Antibody Fv designs against an Immunity protein 35 domain from Kitasatospora

A phenylalanine on one of the target's loops, surrounded by side chains of the starting antibody, was the most distinctive residue of this site. The target was an Immunity protein 35 domain-containing protein from Kitasatospora, possibly just one domain of it, and the binder was an antibody Fv. All complexes were modelled, and the binding outcomes are predictions from those models, not measurements.

Target sequence: MLSRSEAHDRAKEFLDQHYVNDPMTIVLQPELTAEHDWAWAVRFDSQEHLDTGDIFKAPFNRLLIVPKDGSPVHLAPTGFTMDQTAHYLGTGEHPGQQTEG

Starting design: VH: EVQLQQSGAELVRPGALVKLSCKASGFTITKYGMHWVKQRPEQGLELIGWISLDKGKTIYDPKFQDKASITADTSSNTAYLQLSSLTSEDTAVYYCARNDHPTGFYWGQGTTLTVSS VL: DIKMTQSPSSMSASLGESVTITCKASRDIWFDLSWYQQKPWKSPKTLIYYGKKLADGVPSRFSGSGSGQDYSLTISSLESDDTATYYCLQTLGLIFTFGSGTKLELK

Co-folded model of the target and the binder:
């Protein structure tokens, strides 16, 4: 399915559109890309956060999920436990929502 | 050269208030997050909080919310940590640090605070 | 807030051996994890950032690994100068949290 290089292309396209109206300068961190069974996990950040270490200058979510089958790129779910994250990255199945979380 | 020069050791009585300073050189504190970290000998490192002058935000770990006040003076390029209602639990070394994101913190030399009756 | 569970709290090892220190976050922190070395009466020194990247001037016998919630620092070919306390730090959230530290002593 999608190669690492194709995953980065898809990630860039998504980020360009998702942040089109945001003043942040979004950059990929391809050296941090991780491969999972069904998806690539692609890290990104803002240049402003990288330059200053000020997390108020960072995007809230800094991980993209790029499915290998060409399904839509999306921001990584937040708040997952280790088991939920491993399950999601291994299968593509979203774990049940925590009601308190 | 980036440097964080912290004020000298303090010996104070319980119930007092102290203001510690951290003078930066080699960079402008308005552009970076400036952090304060407490270290008691047997308790490890604890973030107190930090200030983003650029964003006008100050963030505290909840357990320090009523203990600490973090401010800065851009004209002197200096960050401050004020600690109130001092007790023996406040005896520690206090570090200021600049978050240098991909490479972690750049640390000051530390200020020893001793609270003794 | 994100809790960091570091283990072990202390360890002894011989020169030339290899040791591994672990940190577990209460949620996925996406490689926003650093490792620090601190010697007595000194400020902490960065060893590893982004979970695996070696800081400038740090010997390659220090290495970091892990992902998600689970990260490890490995020190191979231990030298006497490695006697120190080691901390992990997560920087994903607004409030950064340190691991409790691991005191390493050489026999």
């Amino acid at each position: 399915m999608l190669s690492r290089s194709e995953a980065h292309d898809r990630a860039k396209e998504f980020l360009d559109q998702h942040y089109v109206n945001d003043p942040m300068t979004i950059v990929l961190q391809p050296e941090l890309t991780a491969e999972h069974d069904w998806a690539w996990a692609v890290r990104f950040d803002s240049q402003e956060h990288l330059d200053t270490g000020d997390i108020f200058k960072a995007p809230f979510n800094r991980l993209l999920i790029v499915p290998k089958d060409g399904s839509p790129v999306h921001l990584a779910p937040t708040g997952f436990t280790m088991d939920q994250t491993a399950h999601y990255l291994g299968t593509g199945e979203h774990p049940g929502q925590q009601t308190e979380g | 050269e980036v440097q964080l020069q912290q004020s000298g050791a303090e010996l104070v009585r319980p119930g007092a208030l102290v203001k510690l300073s951290c003078k930066a050189s080699g960079f402008t504190i308005t552009k970076y997050g400036m952090h304060w970290v407490k270290q008691r000998p047997e308790q490890g490192l604890e973030l107190i909080g930090w200030i983003s002058l650029d964003k006008g935000k100050t963030i505290y770990d909840p357990k320090f919310q009523d203990k600490a006040s973090i401010t800065a003076d851009t004209s002197s390029n200096t960050a401050y940590l004020q600690l109130s209602s001092l007790t023996s639990e406040d005896t520690a070394v206090y570090y200021c640090a600049r978050n240098d994101h991909p490479t972690g913190f750049y640390w000051g030399q530390g200020t020893t605070l001793t609270v003794s009756s | 807030d994100i809790k960091m569970t570091q283990s072990p709290s202390s360890m002894s090892a011989s020169l030339g051996e290899s040791v591994t220190i672990t940190c577990k976050a209460s949620r996925d922190i996406w490689f926003d994890l650093s490792w620090y070395q601190q010697k007595p009466w000194k400020s902490p020194k960065t060893l590893i950032y982004y979970g695996k990247k070696l800081a400038d001037g740090v010997p390659s016998r220090f290495s970091g690994s892990g992902s998600g919630q689970d990260y490890s620092l490995t020190i191979s070919s231990l030298e006497s100068d490695d006697t120190a306390t080691y901390y992990c730090l997560q920087t994903l959230g607004l409030i950064f949290t340190f691991g409790s530290g691991t005191k390493l002593e050489l026999k």

Heavy and light chain residues carry the prefixes H: and L: and are numbered sequentially along each chain. Residues without a prefix belong to the target. At the start, the heavy chain covered the stretch from His49 to Lys57, including that phenylalanine, Phe56. The light chain met Glu31, Leu32, Arg43 and Arg62 and reached as far as Met82. Each design was built on the best design so far and compared with it.

The first design, H:L53P/H:N99H/L:L92Y, greatly reduced predicted binding. H:Asn99 in CDR-H3 had hydrogen-bonded to the backbone of Gly53, L:Leu92 in CDR-L3 had bonded through its backbone to Arg62, and H:Leu53 had no lasting contact. The variant could not be placed reliably on the target, leaving the responsible edit unknown.

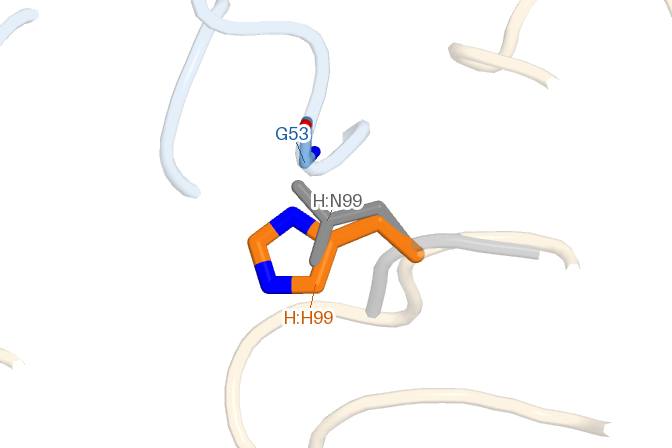
H:N99H beside target Gly53, with the old side chain in gray, the new one in orange and the target in blue. In every panel, a dashed line is a polar contact in that particular model; the text follows the consensus of the predictions, so the two can differ.

With H:H101N/L:R27H, the modelled interface deteriorated sharply. H:His101 in CDR-H3 had rested against His49, while L:Arg27 only grazed Thr78 and Phe80. The smaller asparagine may have offered too little packing surface, but no dependable pose emerged to show this.

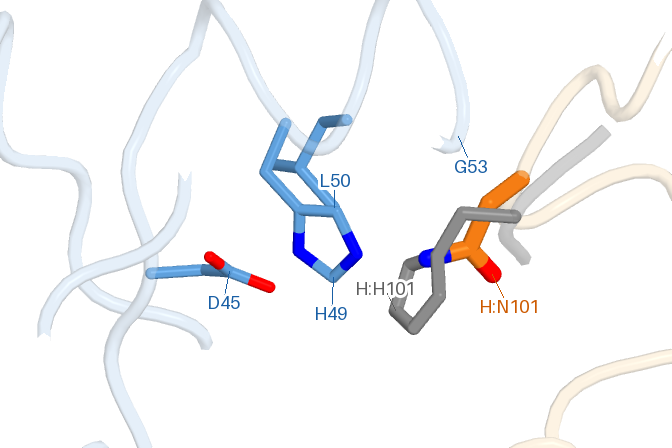
H:H101N with target Asp45, His49, Leu50 and Gly53.

H:S52D/H:D54A was expected to be a much weaker binder. In CDR-H2, H:Ser52 had hydrogen-bonded to target Asp54, and H:Asp54 had formed a salt bridge with target Lys57. The new pose was uncertain, but putting one carboxylate beside another while removing a lysine's partner plausibly spoiled the charge match.

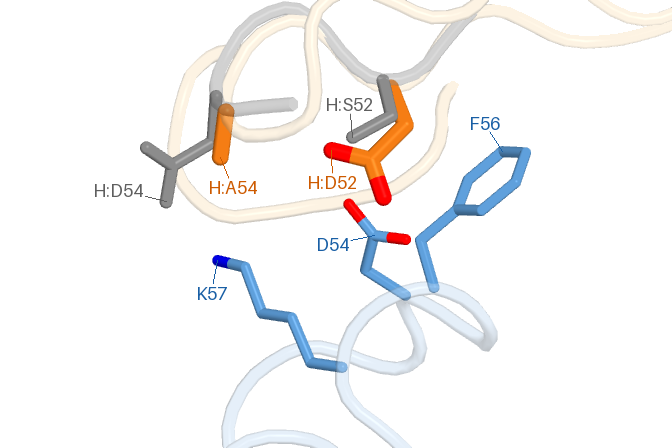
H:S52D/H:D54A laid onto the earlier design's pose, with target Asp54, Phe56 and Lys57.

H:F105L/L:K53L left predicted binding essentially unchanged. L:Lys53 in CDR-L2 gave up its salt bridge with Glu31, which the leucine only brushed, and H:105 had no steady contact in either form. Elsewhere, H:His101 gained a hydrogen bond to Asp45 and H:Pro102 settled against Leu50. The salt bridge appeared dispensable, or was offset by these gains. The starting design was retained.

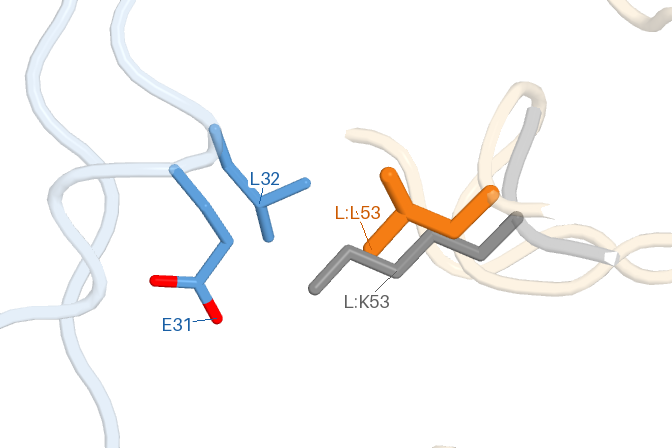
L:K53L with target Glu31 and Leu32.

The design H:G33A/H:N99H/L:L94R underperformed in silico. H:Gly33 in CDR-H1 had lain at the edge of Thr52, H:Asn99 had bonded to Gly53, and L:Leu94 in CDR-L3 had packed on Phe56. All three side chains grew, possibly crowding this loop, although the model was too uncertain to tell.

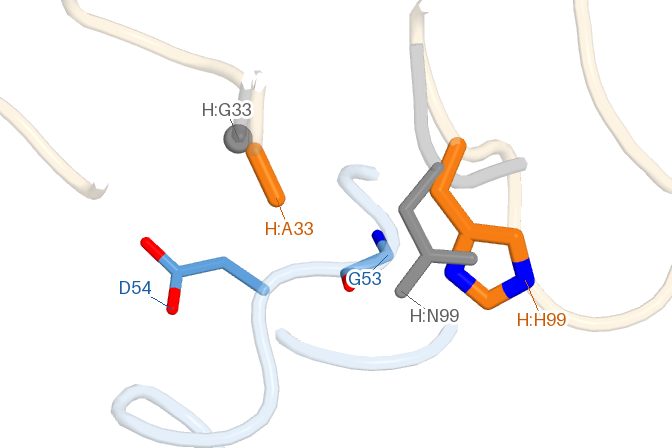
H:N99H and H:G33A with target Gly53 and Asp54.

Predicted binding fell steeply with H:N99L/H:H101T/L:Y50T. Leucine could not reproduce the side-chain hydrogen bonding of H:Asn99 at Gly53. Threonines replaced the rings of H:His101, which had met His49, and L:Tyr50, which had covered Leu32 and bonded to Gln29. Any of these changes might explain why no convincing complex was found.

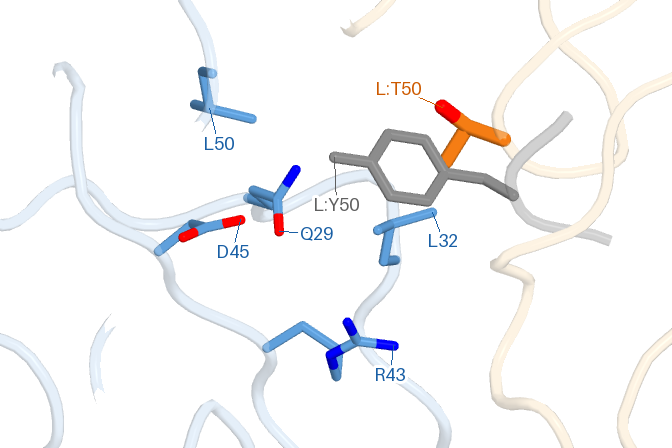
L:Y50T with target Gln29, Leu32, Arg43, Asp45 and Leu50.

H:K55A/L:K53F performed about as well in silico as the starting design, which stayed in place. H:Ala55 in CDR-H2 still touched Phe56 but no longer target Lys57. L:Phe53 traded the Glu31 salt bridge for packing on both Glu31 and Leu32, suggesting that a ring could stand in for the charge there.

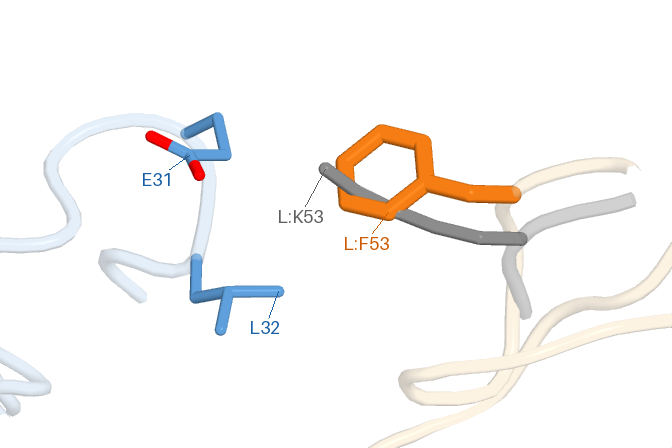
L:K53F with target Glu31 and Leu32.

For H:Y32F/L:F31N/L:D32E/L:L92I, the modelled interface deteriorated greatly, and no pose could be trusted. L:Asp32 in CDR-L1 had formed salt bridges with Arg43 and Arg62. Glutamate kept the charge but may have been too long for that arrangement. The other edits altered the ring on Thr52, a ring near Leu32 and the residue whose backbone held Arg62, so the cause remained open.

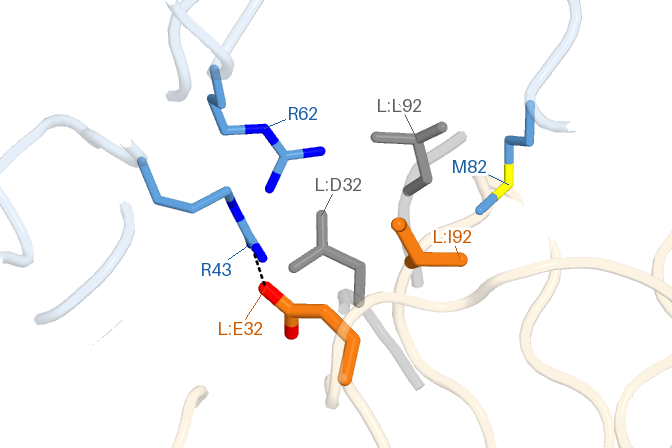
L:D32E and L:L92I with target Arg43, Arg62 and Met82.

H:D54E/L:Y50D/L:T91W underperformed by a wide margin in silico. The edits lengthened the partner of target Lys57, put a charge where L:Tyr50 had covered the nonpolar Leu32, and added a bulky indole where L:Thr91 had skimmed Ile55 and Arg62. The last two looked chemically awkward, but there was no reliable structure to check.

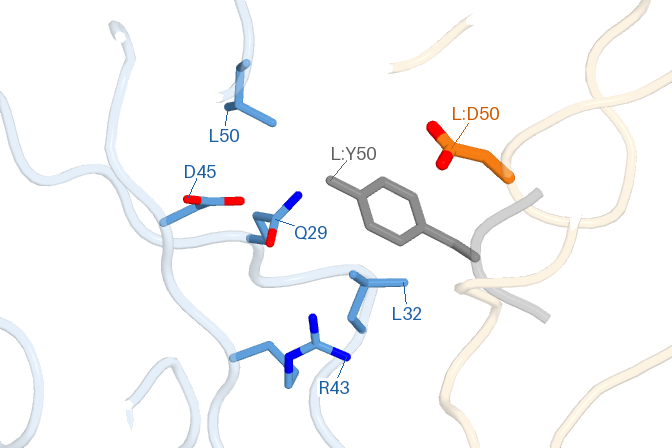
L:Y50D with target Gln29, Leu32, Arg43, Asp45 and Leu50.

H:G33A/L:K53F/L:L94R improved predicted binding and became the best design so far. H:Ala33 made a backbone-to-backbone hydrogen bond with Thr52, which the glycine had only grazed, and packed on target Asp54. L:Phe53 again lay on Glu31 and Leu32, and the long side chain of L:Arg94 reached Ile55 as well as Phe56. H:His101 also bonded to Asp45. H:G33A and L:L94R had fared worse alongside H:N99H, so their effect seemed to depend on the accompanying edit.

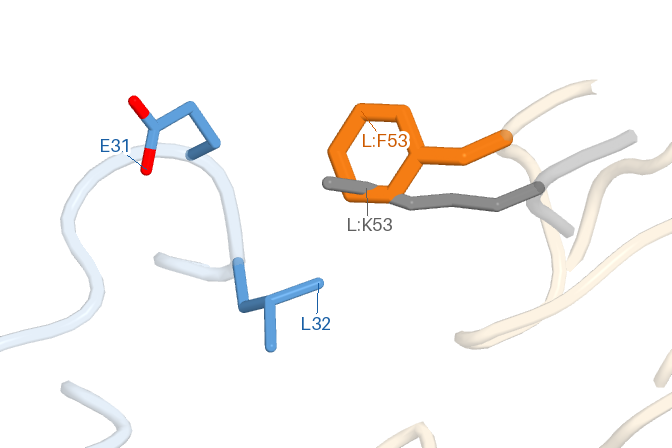
L:K53F with target Glu31 and Leu32.

Adding H:L53P/H:H101R/H:F105L gave a design expected to be a stronger binder, and it was carried forward. H:Pro53 packed on target Asp54, where leucine had made no steady contact, perhaps by reshaping CDR-H2. H:Arg101 stayed on Leu50 but lost the histidine's contacts with Asp45 and His49, and brought its charge close to the similarly charged Arg43. H:Leu105 made no lasting contact. These mixed changes did not clearly explain the gain.

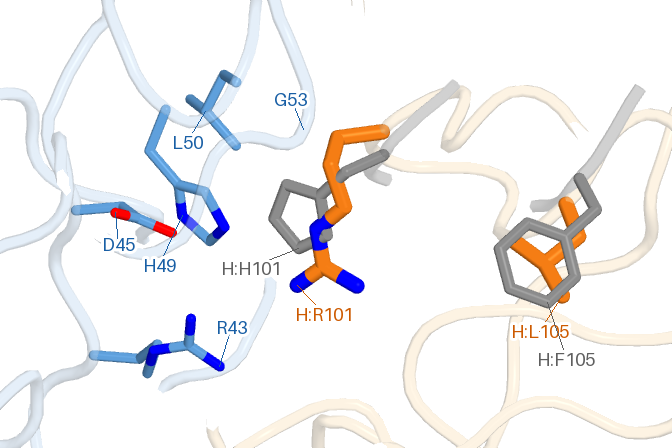
H:H101R and H:F105L with target Arg43, Asp45, His49, Leu50 and Gly53.

H:R101W/L:L92F reduced predicted binding drastically. A rigid indole replaced the flexible arginine on Leu50, and a phenyl ring replaced the leucine whose backbone bonded to Arg62. The indole may have fitted poorly, but the complex was ill-defined and the two edits could not be separated.

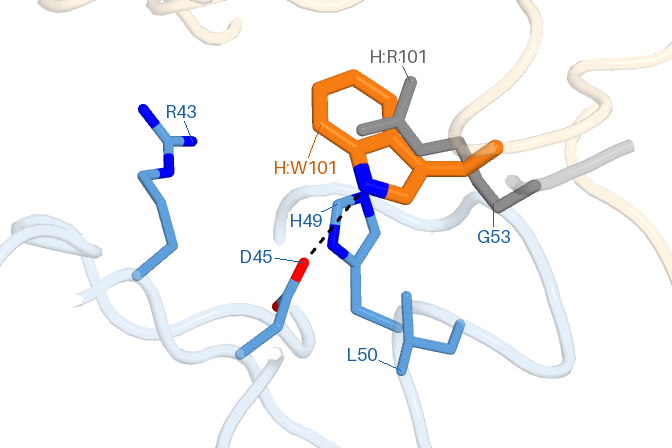
H:R101W with target Arg43, Asp45, His49, Leu50 and Gly53.

The design H:A33R/H:P53N/L:D32W was expected to be a far weaker binder, with no settled binding mode. Tryptophan removed the negative charge between Arg43 and Arg62, a likely cost. In addition, a long arginine replaced the small H:Ala33 against Thr52 and Gly53, and the proline on target Asp54 was gone.

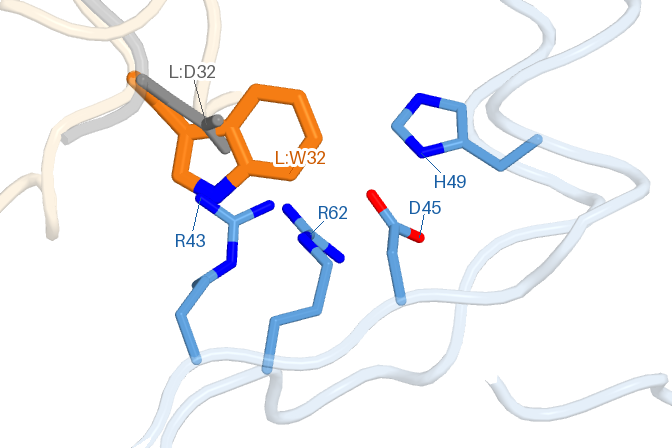
L:D32W laid onto the earlier design's pose, with target Arg43, Asp45, His49 and Arg62.

With H:R101I/L:F53K/L:L92S/L:R94I, the modelled interface deteriorated. H:Ile101 packed on His49, Leu50 and Gly53, L:Ser92 kept the backbone bond to Arg62, and L:Ile94 still met Ile55 and Phe56. However, L:Lys53 touched Glu31 without a salt bridge and no longer reached Leu32, which L:Phe31 also left. L:Trp30 moved from Asn61 and Arg62 toward Thr85. Thinner coverage of Leu32 may have contributed to the decline.

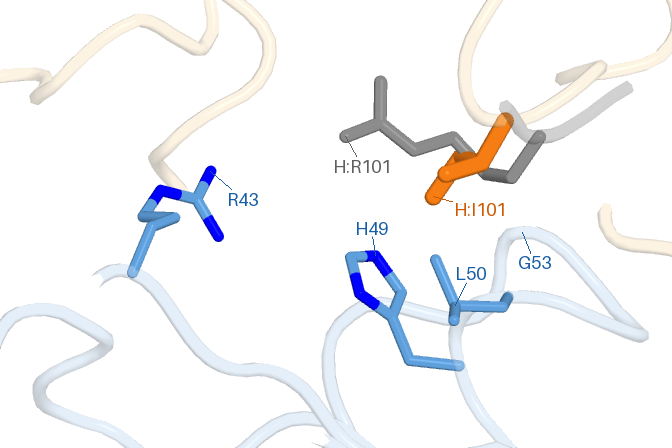
H:R101I with target Arg43, His49, Leu50 and Gly53.

H:Y32D/L:Y50V/L:T91I underperformed heavily in silico. The edits removed the aromatic rings lying on Thr52 and Leu32 and enlarged a residue at the margin of Ile55. No trustworthy pose resulted, as with the earlier threonine and aspartate at L:50. That pattern hinted that the position needed a ring, though it had never been edited alone.

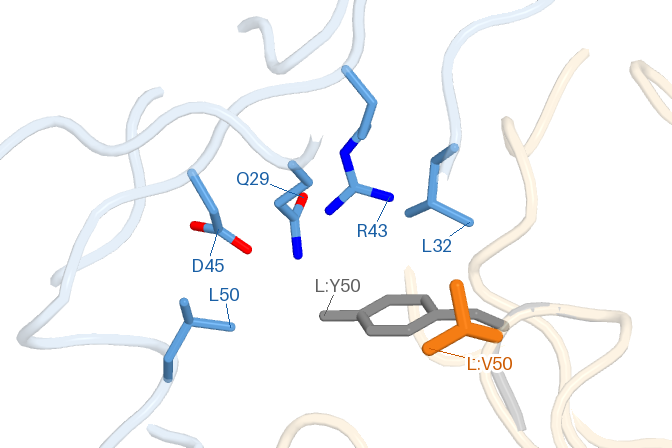
L:Y50V laid onto the earlier design's pose, with target Gln29, Leu32, Arg43, Asp45 and Leu50.

H:W50L/H:N99H improved predicted binding and took over as the best design so far. H:His99 hydrogen-bonded to the backbones of both Leu50 and Gly53 and packed on Thr52 and Gly53, where asparagine had engaged only Gly53. H:Leu50 in CDR-H2 gave up the tryptophan's packing on Asp54, Ile55 and Phe56. H:Ser52 lost its bond to target Asp54, and H:Arg101 was no longer close to Arg43. Both earlier designs with H:His99 had kept H:Trp50, so the smaller leucine may have let the histidine settle in, though other intervening edits could also have mattered.

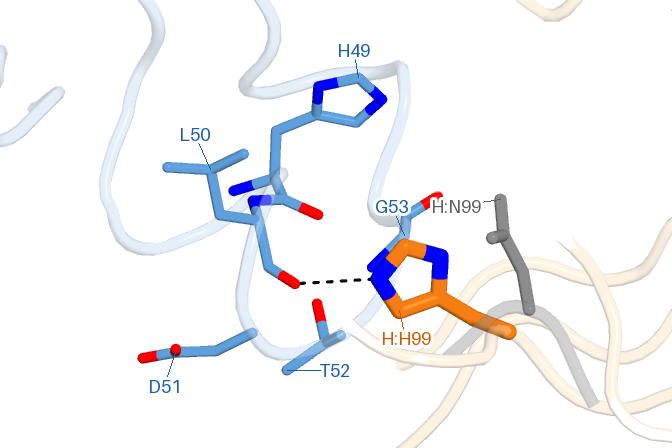
H:N99H with target His49, Leu50, Asp51, Thr52 and Gly53.

The design L:D28P/L:Y50F/L:L92Y/L:I95L outperformed the best design so far in silico, and its edits were kept. L:Phe50 lost the hydrogen bond to Gln29 but stayed on Leu32, suggesting that the ring mattered more than the hydroxyl. L:Tyr92 kept its backbone bond to Arg62, packed against that residue and added a bond to its backbone, which phenylalanine's side chain could not offer. L:Pro28 only skimmed Thr85, and L:Leu95 had no steady contact. L:Trp30 shifted from Asn61 and Arg62 onto Thr85 and Leu89. The gain belonged to the set, especially as L:L92Y had earlier been part of a much poorer design.

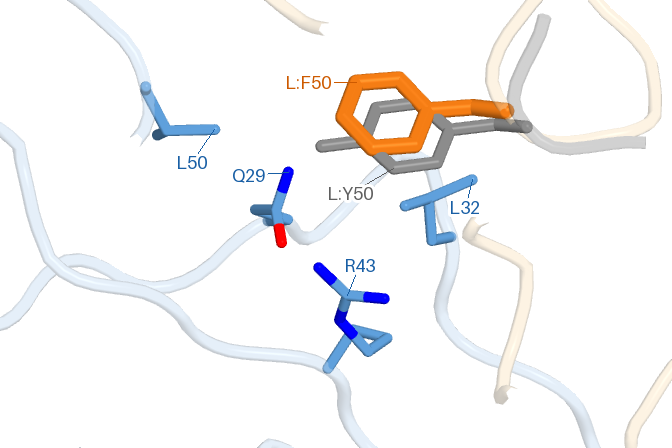
L:Y50F with target Gln29, Leu32, Arg43 and Leu50.

That design was the best overall, with a confidently modelled interface and predicted binding greatly improved over the start. It carried H:G33A/H:W50L/H:L53P/H:N99H/H:H101R/H:F105L and L:D28P/L:Y50F/L:K53F/L:L92Y/L:L94R/L:I95L.

Final design: VH: EVQLQQSGAELVRPGALVKLSCKASGFTITKYAMHWVKQRPEQGLELIGLISPDKGKTIYDPKFQDKASITADTSSNTAYLQLSSLTSEDTAVYYCARHDRPTGLYWGQGTTLTVSS VL: DIKMTQSPSSMSASLGESVTITCKASRPIWFDLSWYQQKPWKSPKTLIYFGKFLADGVPSRFSGSGSGQDYSLTISSLESDDTATYYCLQTYGRLFTFGSGTKLELK

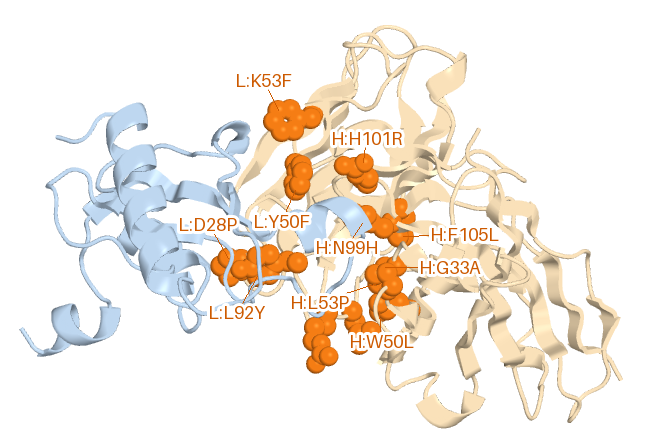
The whole final complex, with the target in pale blue, the binder in pale orange and the side chains that differ from the start as orange spheres.

On the heavy chain, the predictions favored a close fit to the target's backbone from Leu50 to Gly53. This came from a small H:Ala33, a hydrogen-bonding H:His99 accompanied by leucine at H:50, and H:Tyr32 and H:Pro53 on Thr52. H:Arg101 ended in a salt bridge with Asp51. Ile55 and Phe56 were covered mainly by aliphatic surface from H:Leu50, H:Lys57, H:Ile59 and L:Arg94.

On the light chain, they favored a short acidic side chain at L:32 facing Arg43 and Arg62, with L:Tyr92 also holding Arg62. Aromatic rings at L:31, L:50 and L:53 suited Leu32, while the salt bridge to Glu31 and the hydrogen bond to Gln29 appeared expendable. L:Trp30, never edited, bonded through its backbone to Arg43 and lay on Leu63, Thr85 and Leu89.

The predictions argued against designs that replaced L:Asp32, removed the ring at L:50, enlarged L:Thr91, put a long side chain at H:33 or placed an acid at H:52 beside target Asp54. Since every design combined several edits, these were tendencies, and the same edit could fare differently in different company.